# Design review: a minibinder for a Rhizobium leguminosarum protein

The target, a protein or protein domain from Rhizobium leguminosarum bv. viciae strain 3841: MITTLRLQASAILLGGLFAGSVLQADALAQEGPGQGYAKIASGAYSVVAEVRAKPGKEAELRAVTLPLIDLVRSDPANLVYFLQENRETPGHFIFYEIFANEADFEAHNAMPYVKEWFAKLPELADGGVKVMRMQILAPAGD

The starting 81-residue minibinder: MSEEEKKLKYKAFLLVQFGLFIKLLKEAKDKGESAERLKELYEDYKEMFEKYAERIGDPDIKEFVEELVELMKEELEEFLQ

Backbone model:
Amino acid sequence: MITTLRLQASAILLGGLFAGSVLQADALAQEGPGQGYAKIASGAYSVVAEVRAKPGKEAELRAVTLPLIDLVRSDPANLVYFLQENRETPGHFIFYEIFANEADFEAHNAMPYVKEWFAKLPELADGGVKVMRMQILAPAGD
Amino acid sequence: MSEEEKKLKYKAFLLVQFGLFIKLLKEAKDKGESAERLKELYEDYKEMFEKYAERIGDPDIKEFVEELVELMKEELEEFLQ
């Protein structure tokens, strides 16, 4: 009985991850240039986070960080998640994140898988994570 | 998005987290980590699931979380043998 539920959970988990990625790609492909900007609700909570690898830890930091992309994007509370690496400085990463509100961002940071990633940083990164909490501005006249 | 699509997305995310719990539990067991450490992993995920369901406030999601937490407890008990 328990084994049957484990198999069902595993199958749904794999399907959910693939379905989520496909749906996001389809939404972007159906829109014309620039129209995706209107999908972000007024008052959305934007964050820029910065992490710098210790010298010689660039590849390892990248390897432990990449799995966050699909995991975070699978959370319905997350609206945008881009993990970016500085083209001129390997191991210098910027996270561009949008959540519906601050409470959703704070709940995201409290997730066990996110806390486990934070726990790896003392060995892999200099200065931890620098977090900038950003307000998304509207064009003048709005 | 329909109510059923929202519930599906919530459940899908919770299943991703359940899968992570199972993976981490297995890794910790294989590394020979203590029973106390395995129990801590369970308690961390249980707390997260319960808080997530409370934030959503949907009775179907709460029931789904209760089922997952029971399954996580059963998995823990098997790994503690």

The target site comprises helical residues Leu71, Ser74, Asp104, Ala107, Ala110, Pro112, Tyr113, Lys115 and Glu116, with loop residues Asp75, Pro76 and Met111. The binder's first two helices face this site, while its third meets target Leu5 and Arg6.

All structures and binding effects described here are computed predictions, not laboratory measurements. Each trial modifies the template, meaning the best design so far.

## Trial 1

With p.Leu15Trp, p.Gln17Phe, p.Leu71Trp and p.Glu78Leu, the predicted hold on the target is far looser than the template's. No reliable pose emerges. Binder Leu15 originally rests against target Ala9 and Ile12, Gln17 against Tyr113, and Leu71 against Leu5. Three aromatic replacements may overcrowd these contacts.

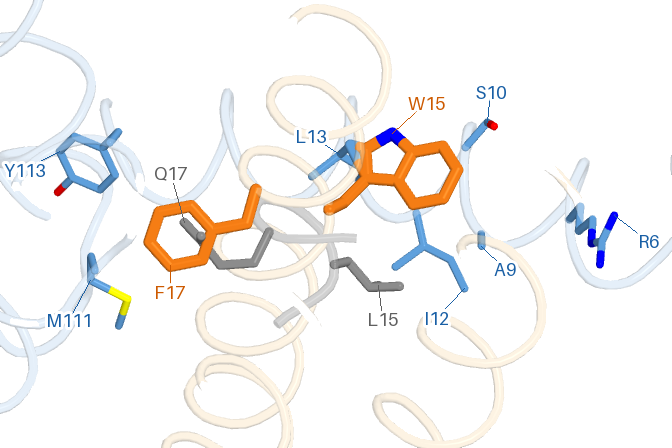
Substitutions p.Leu15Trp and p.Gln17Phe with target Ala9, Ile12 and Tyr113, showing old side chains in gray, new ones in orange and target residues in blue. Here and below, any dashes link polar atoms that lie close in one sampled model; the text follows the consensus of the predictions, so the two can differ.

## Trial 2

Following p.Tyr10Arg and p.Leu71Glu, the modelled complex is more stable. In helix 1, Arg10 only grazes target Pro76, where tyrosine packed. In helix 3, Glu71 keeps the contact with target Leu5. Binder Tyr52 loses target Met111, so the contacts do not explain the gain. Both substitutions enter the template.

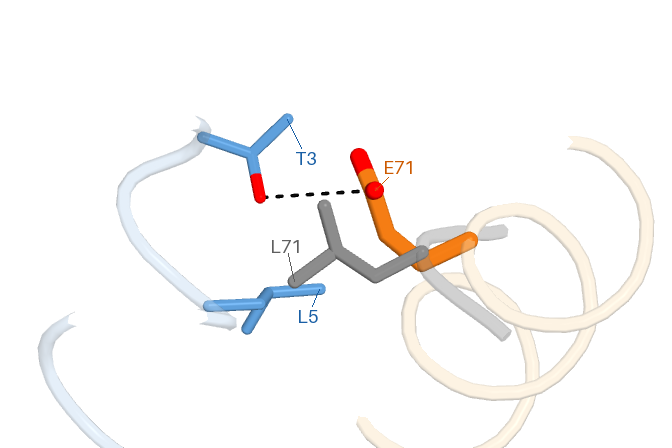
Substitution p.Leu71Glu with target Thr3 and Leu5.

## Trial 3

Following p.Lys11Met and p.Met48Trp, the target is expected to be bound far worse than by the template. Binder position 11 makes no lasting contact either way. Trp48 keeps methionine's contacts with target Met111 and Pro112, adds Ala110 and Ala107, and hydrogen-bonds to the Ala107 backbone. However, the pose shifts and binder Arg55 loses Ala107, suggesting that the indole is too bulky here.

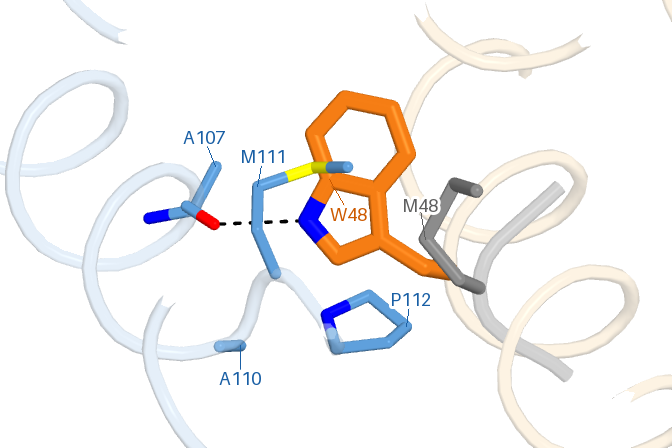
Substitution p.Met48Trp with target Ala107, Ala110, Met111 and Pro112.

## Trial 4

After p.Arg10Glu, p.Lys11Met, p.Leu20Ala and p.Glu71Leu, the predicted affinity is lower. Binder Ala20 gives up leucine's packing on target Leu71 and Tyr113, while the other substitutions leave their contacts much as before. The binder shifts, gaining a salt bridge from Arg37 to target Glu116 but losing contacts with target Pro76 and Ala107. No single cause stands out.

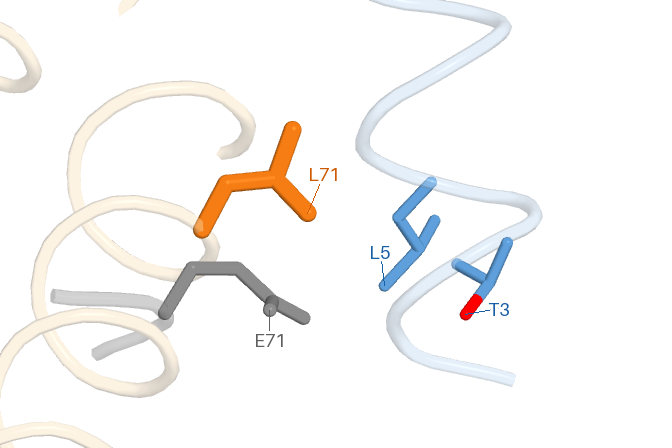
Substitution p.Glu71Leu with target Thr3 and Leu5.

## Trial 5

Were the binder to take on p.Lys9Arg, p.Leu15Pro, p.Gln17Glu and p.Arg55Lys, the predicted result would be a large loss of binding. The variant has no dependable pose. All four positions contact the target in the template, including Arg55 through a salt bridge to target Asp104. Proline is a plausible culprit, since it would interrupt the backbone hydrogen bonding of helix 1.

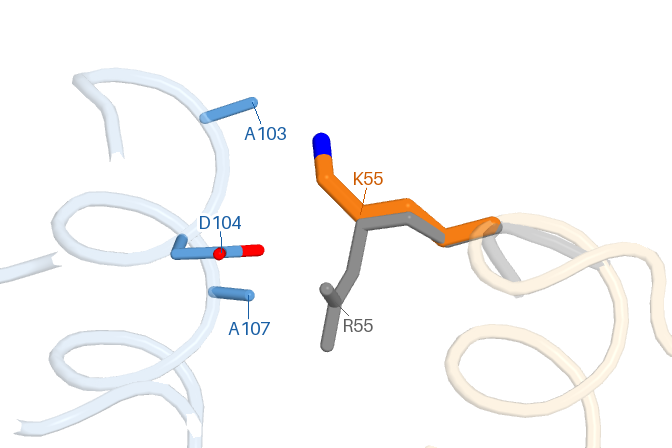
Substitution p.Arg55Lys, with the variant laid onto the template's pose, beside target Asp104 and Ala107.

## Trial 6

Within the binder, p.Leu20Ala, p.Leu38Tyr, p.Tyr45Phe and p.Met48Tyr together increase the predicted affinity. On helix 2, Tyr48 adds target Ala110 to the Met111 and Pro112 contacts, Phe45 stays on Pro112, and Tyr38 has no steady partner. Ala20 only brushes the target, but the pose shifts and binder Val16 now meets target Leu17, Leu71 and Ser74.

Aromatic rings suit proline's nonpolar face, and the shorter Ala20 may let helix 1 settle differently, though neither effect is isolated. All four substitutions are carried forward.

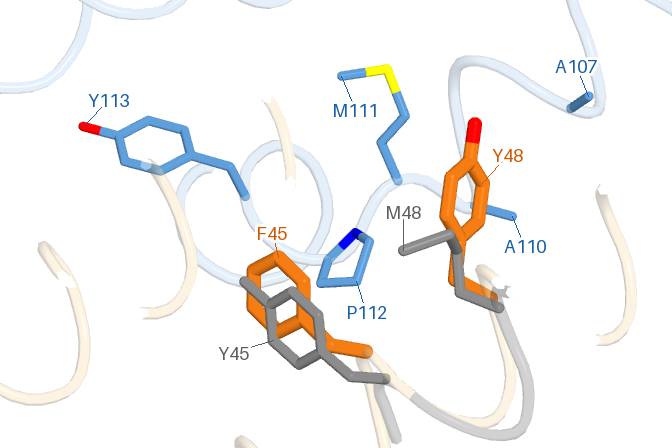
Substitutions p.Met48Tyr and p.Tyr45Phe with target Ala110, Met111 and Pro112.

## Trial 7

Judged against the template, the variant with p.Lys9Leu, p.Gln17Glu, p.Gly19Ala and p.Phe45Leu has a far looser computed hold. It cannot be placed with confidence. In the template, binder Lys9 and Phe45 lie against target Pro76 and Pro112 respectively, while Gln17 and Gly19 make only glancing contact. Disturbing both proline contacts may matter, as may adding a charge at position 17.

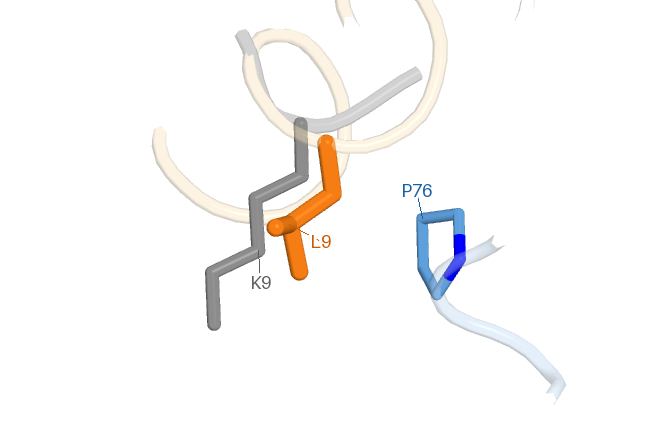
Substitution p.Lys9Leu, with the variant laid onto the template's pose, beside target Pro76.

## Trial 8

Following p.Glu27Trp, p.Arg37Tyr, p.Glu71Asp and p.Glu74Leu, the complex is predicted to be much less stable. Tyr37 reduces the salt bridge with target Glu116 to a hydrogen bond, and binder Leu24 loses Glu116 too. Neither the shorter Asp71 nor the uncharged Leu74 keeps glutamate's bridge to target Arg6, and Trp27 remains peripheral. Losing three charge pairs together probably contributes.

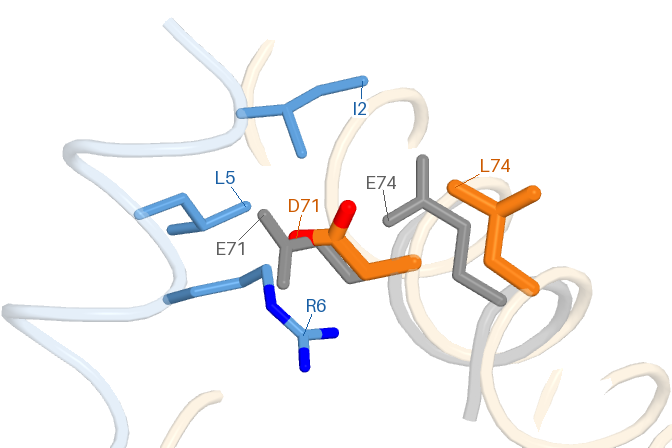
Substitutions p.Glu71Asp and p.Glu74Leu with target Ile2, Leu5 and Arg6.

## Trial 9

With p.Leu41Met and p.Tyr48Phe, the target is expected to be bound worse than by the template. Met41 weakens the packing on target Glu116, whereas Phe48 retains tyrosine's contacts with target Ala110, Met111 and Pro112. The missing hydroxyl could matter, but the contacts reveal no specific role for it.

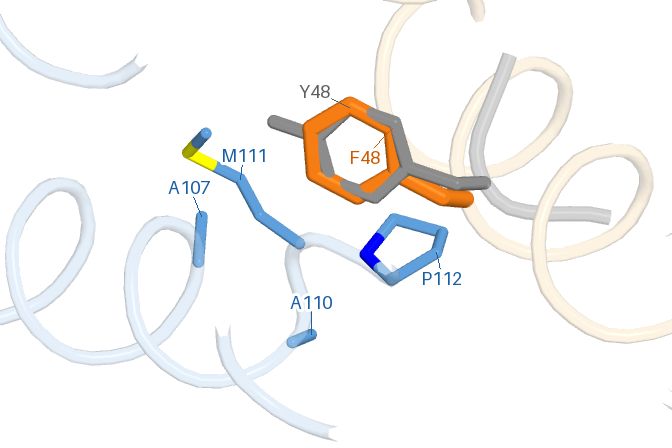
Substitution p.Tyr48Phe with target Ala110, Met111 and Pro112.

## Trial 10

After p.Leu41Ile and p.Glu78Val, the computed affinity is about the same. The pose shifts, Ile41 loses the packing on target Glu116, and Val78 gives up a salt bridge to target Arg6. Both contacts appear dispensable, which points tentatively to the position 48 substitution as the cost in trial 9. The template is unchanged.

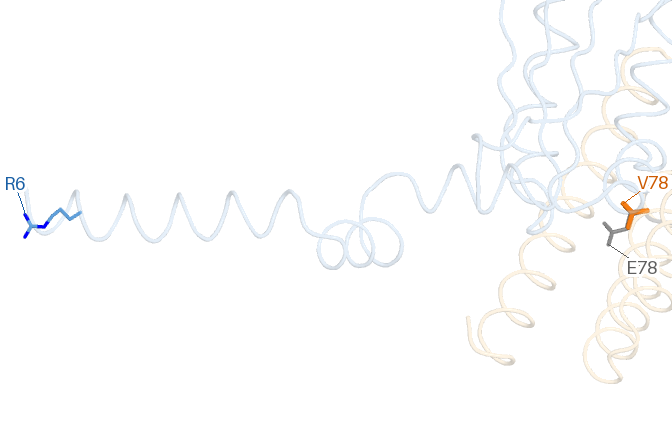
Substitution p.Glu78Val with target Arg6.

## Trial 11

Were the binder to adopt p.Lys9Gln, p.Leu24Glu, p.Glu71Val and p.Glu75Tyr, a large loss of binding would be expected. Gln9 still meets target Pro76. Glu24, however, replaces packing on target Tyr113 and Glu116 with a negative charge close to Glu116, a likely repulsion. Val71 and Tyr75 also remove two salt bridges to target Arg6.

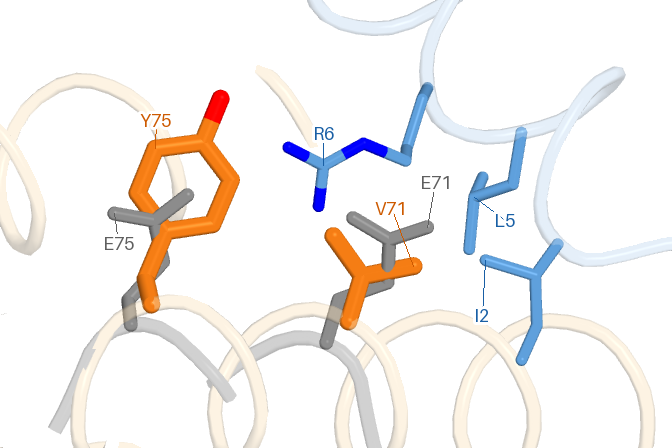
Substitutions p.Glu71Val and p.Glu75Tyr with target Leu5 and Arg6.

## Trial 12

Together, p.Phe13Lys, p.Arg37Asp, p.Phe64Tyr and p.Lys73Glu sharply decrease the binder's predicted affinity. No credible pose remains. In the template, Phe13 covers target Ser74, Asp75, Pro76 and Met111, Arg37 pairs with target Glu116, and Phe64 touches target Leu5. Losing the ring at 13 and reversing the charge at 37 could each be damaging.

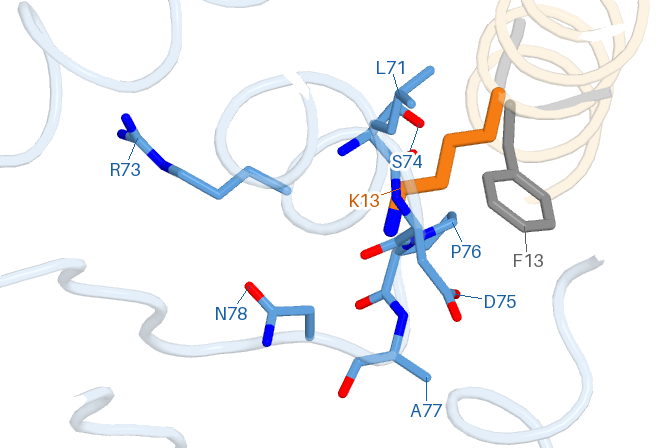
Substitution p.Phe13Lys, with the variant laid onto the template's pose, beside target Ser74, Asp75 and Pro76.

## Trial 13

With p.Phe13His, p.Lys23Leu, p.Glu67Tyr and p.Glu71Met, the modelled hold is neither clearly firmer nor looser than the template's. His13 loses target Met111 but still covers Ser74, Asp75 and Pro76, adding hydrogen bonds to Ser74 and the Asp75 backbone. Leu23 loses target Tyr113, Tyr67 has no steady contact, and Met71 loses target Leu5 and Arg6. The polar ring may offset those losses, or they may matter little. The template stays.

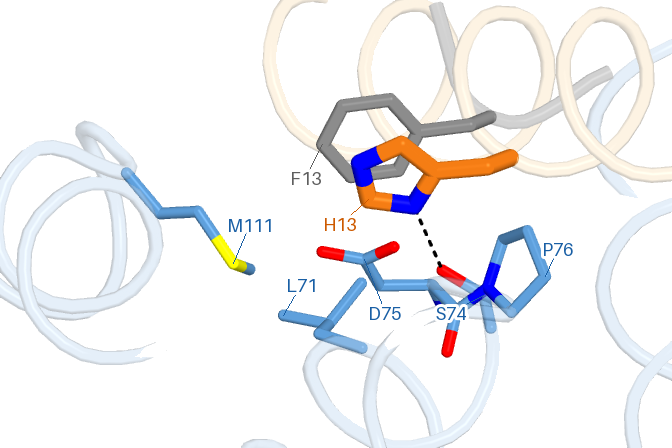
Substitution p.Phe13His with target Ser74, Asp75, Pro76 and Met111.

## Trial 14

Following p.Lys11Met, p.Leu15Met, p.Leu24Met and p.Val69Ile, the predicted complex is more stable. Met24 preserves the packing on target Tyr113 and Glu116, Met15 lets go of target Ala9 and Ile12, and binder positions 11 and 69 remain without steady contacts. The pose shifts, returning binder Arg55 to target Ala107. The benefit may be indirect, through helix packing, but the contacts do not establish this. All four substitutions join the template.

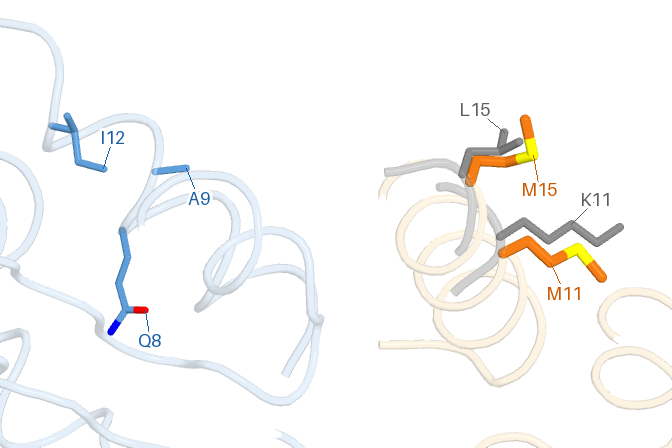
Substitutions p.Leu15Met and p.Lys11Met with target Gln8, Ala9 and Ile12.

## Trial 15

Following p.Phe13Asn and p.Arg55Lys, the target is predicted to be bound far worse than by the template. Asn13 keeps only target Ser74 from phenylalanine's broad footprint. Lys55 retains the bridge to target Asp104 but loses Ala107. In the shifted pose, binder Lys9 leaves target Pro76 and binder Tyr48 leaves target Ala110. New hydrogen bonds from binder Gln17 apparently cannot replace this packing.

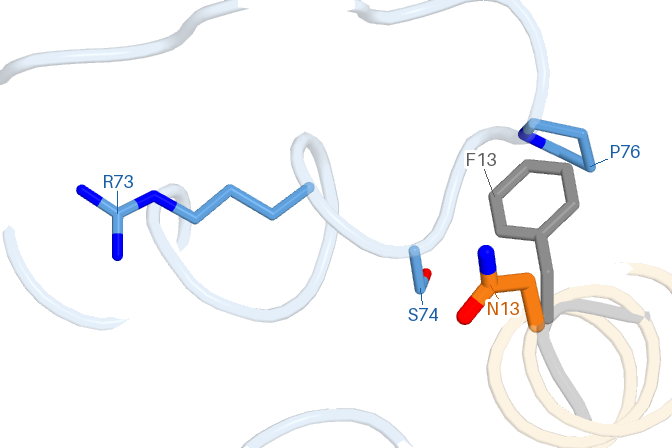
Substitution p.Phe13Asn, with the old binder laid onto the new pose, beside target Arg73, Ser74 and Pro76.

## Trial 16

After p.Lys9Glu, p.Phe13Lys, p.Phe45Tyr and p.Arg55Lys, the expected affinity is much lower. Glu9 loses target Pro76, Lys13 reaches only target Ser74 and Pro76, and Lys55 again keeps target Asp104 without Ala107. Tyr45 spreads across target Met111, Pro112 and Tyr113, but the pose shifts and binder Tyr48 loses Ala110 and Pro112. Weaker anchoring of both helices may explain the decline.

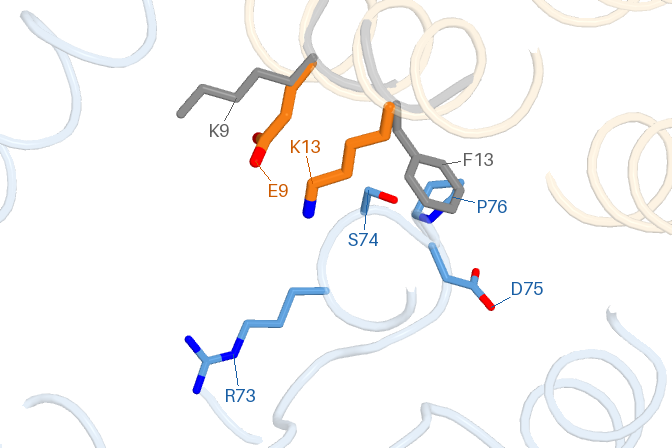
Substitutions p.Phe13Lys and p.Lys9Glu, with the old binder laid onto the new pose, beside target Ser74, Asp75 and Pro76.

## The best design and the target's preferences

The best design comes from trial 14 and retains the substitutions of trials 2 and 6. It is predicted to bind far better than the start, with a confidently modelled interface.

Its sequence: MSEEEKKLKRMAFLMVQFGAFIKMLKEAKDKGESAERYKELYEDFKEYFEKYAERIGDPDIKEFVEELIEEMKEELEEFLQ

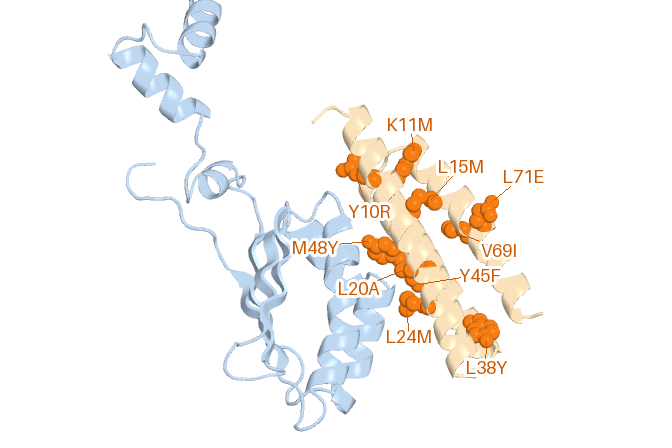
The whole final complex, with the target in pale blue, the binder in pale orange and side chains that differ from the start as orange spheres.

The predictions favor nonpolar cover around the target's two prolines, although no substitution is tested alone. At target Pro76, they favor a ring at binder position 13, phenylalanine or possibly histidine, supported by Lys9. At target Ala110 to Pro112, they favor binder Tyr48 alongside Phe45. Binder Val16 supplies compact packing on target Leu71 and Ser74, and Met24 reaches target Tyr113 and Glu116.

The favored charges are binder Arg37 against target Glu116 and binder Arg55 against target Asp104. Helix 3 can spare a salt bridge to target Arg6, but variants losing two fare badly.

The predictions argue against lysine or asparagine at binder position 13, tryptophan at 48, proline within helix 1, and acids at 24 or 37 near target Glu116. Replacements of binder Lys9, Gln17 and Arg55 also warrant caution, since they occur only in variants predicted to bind far worse.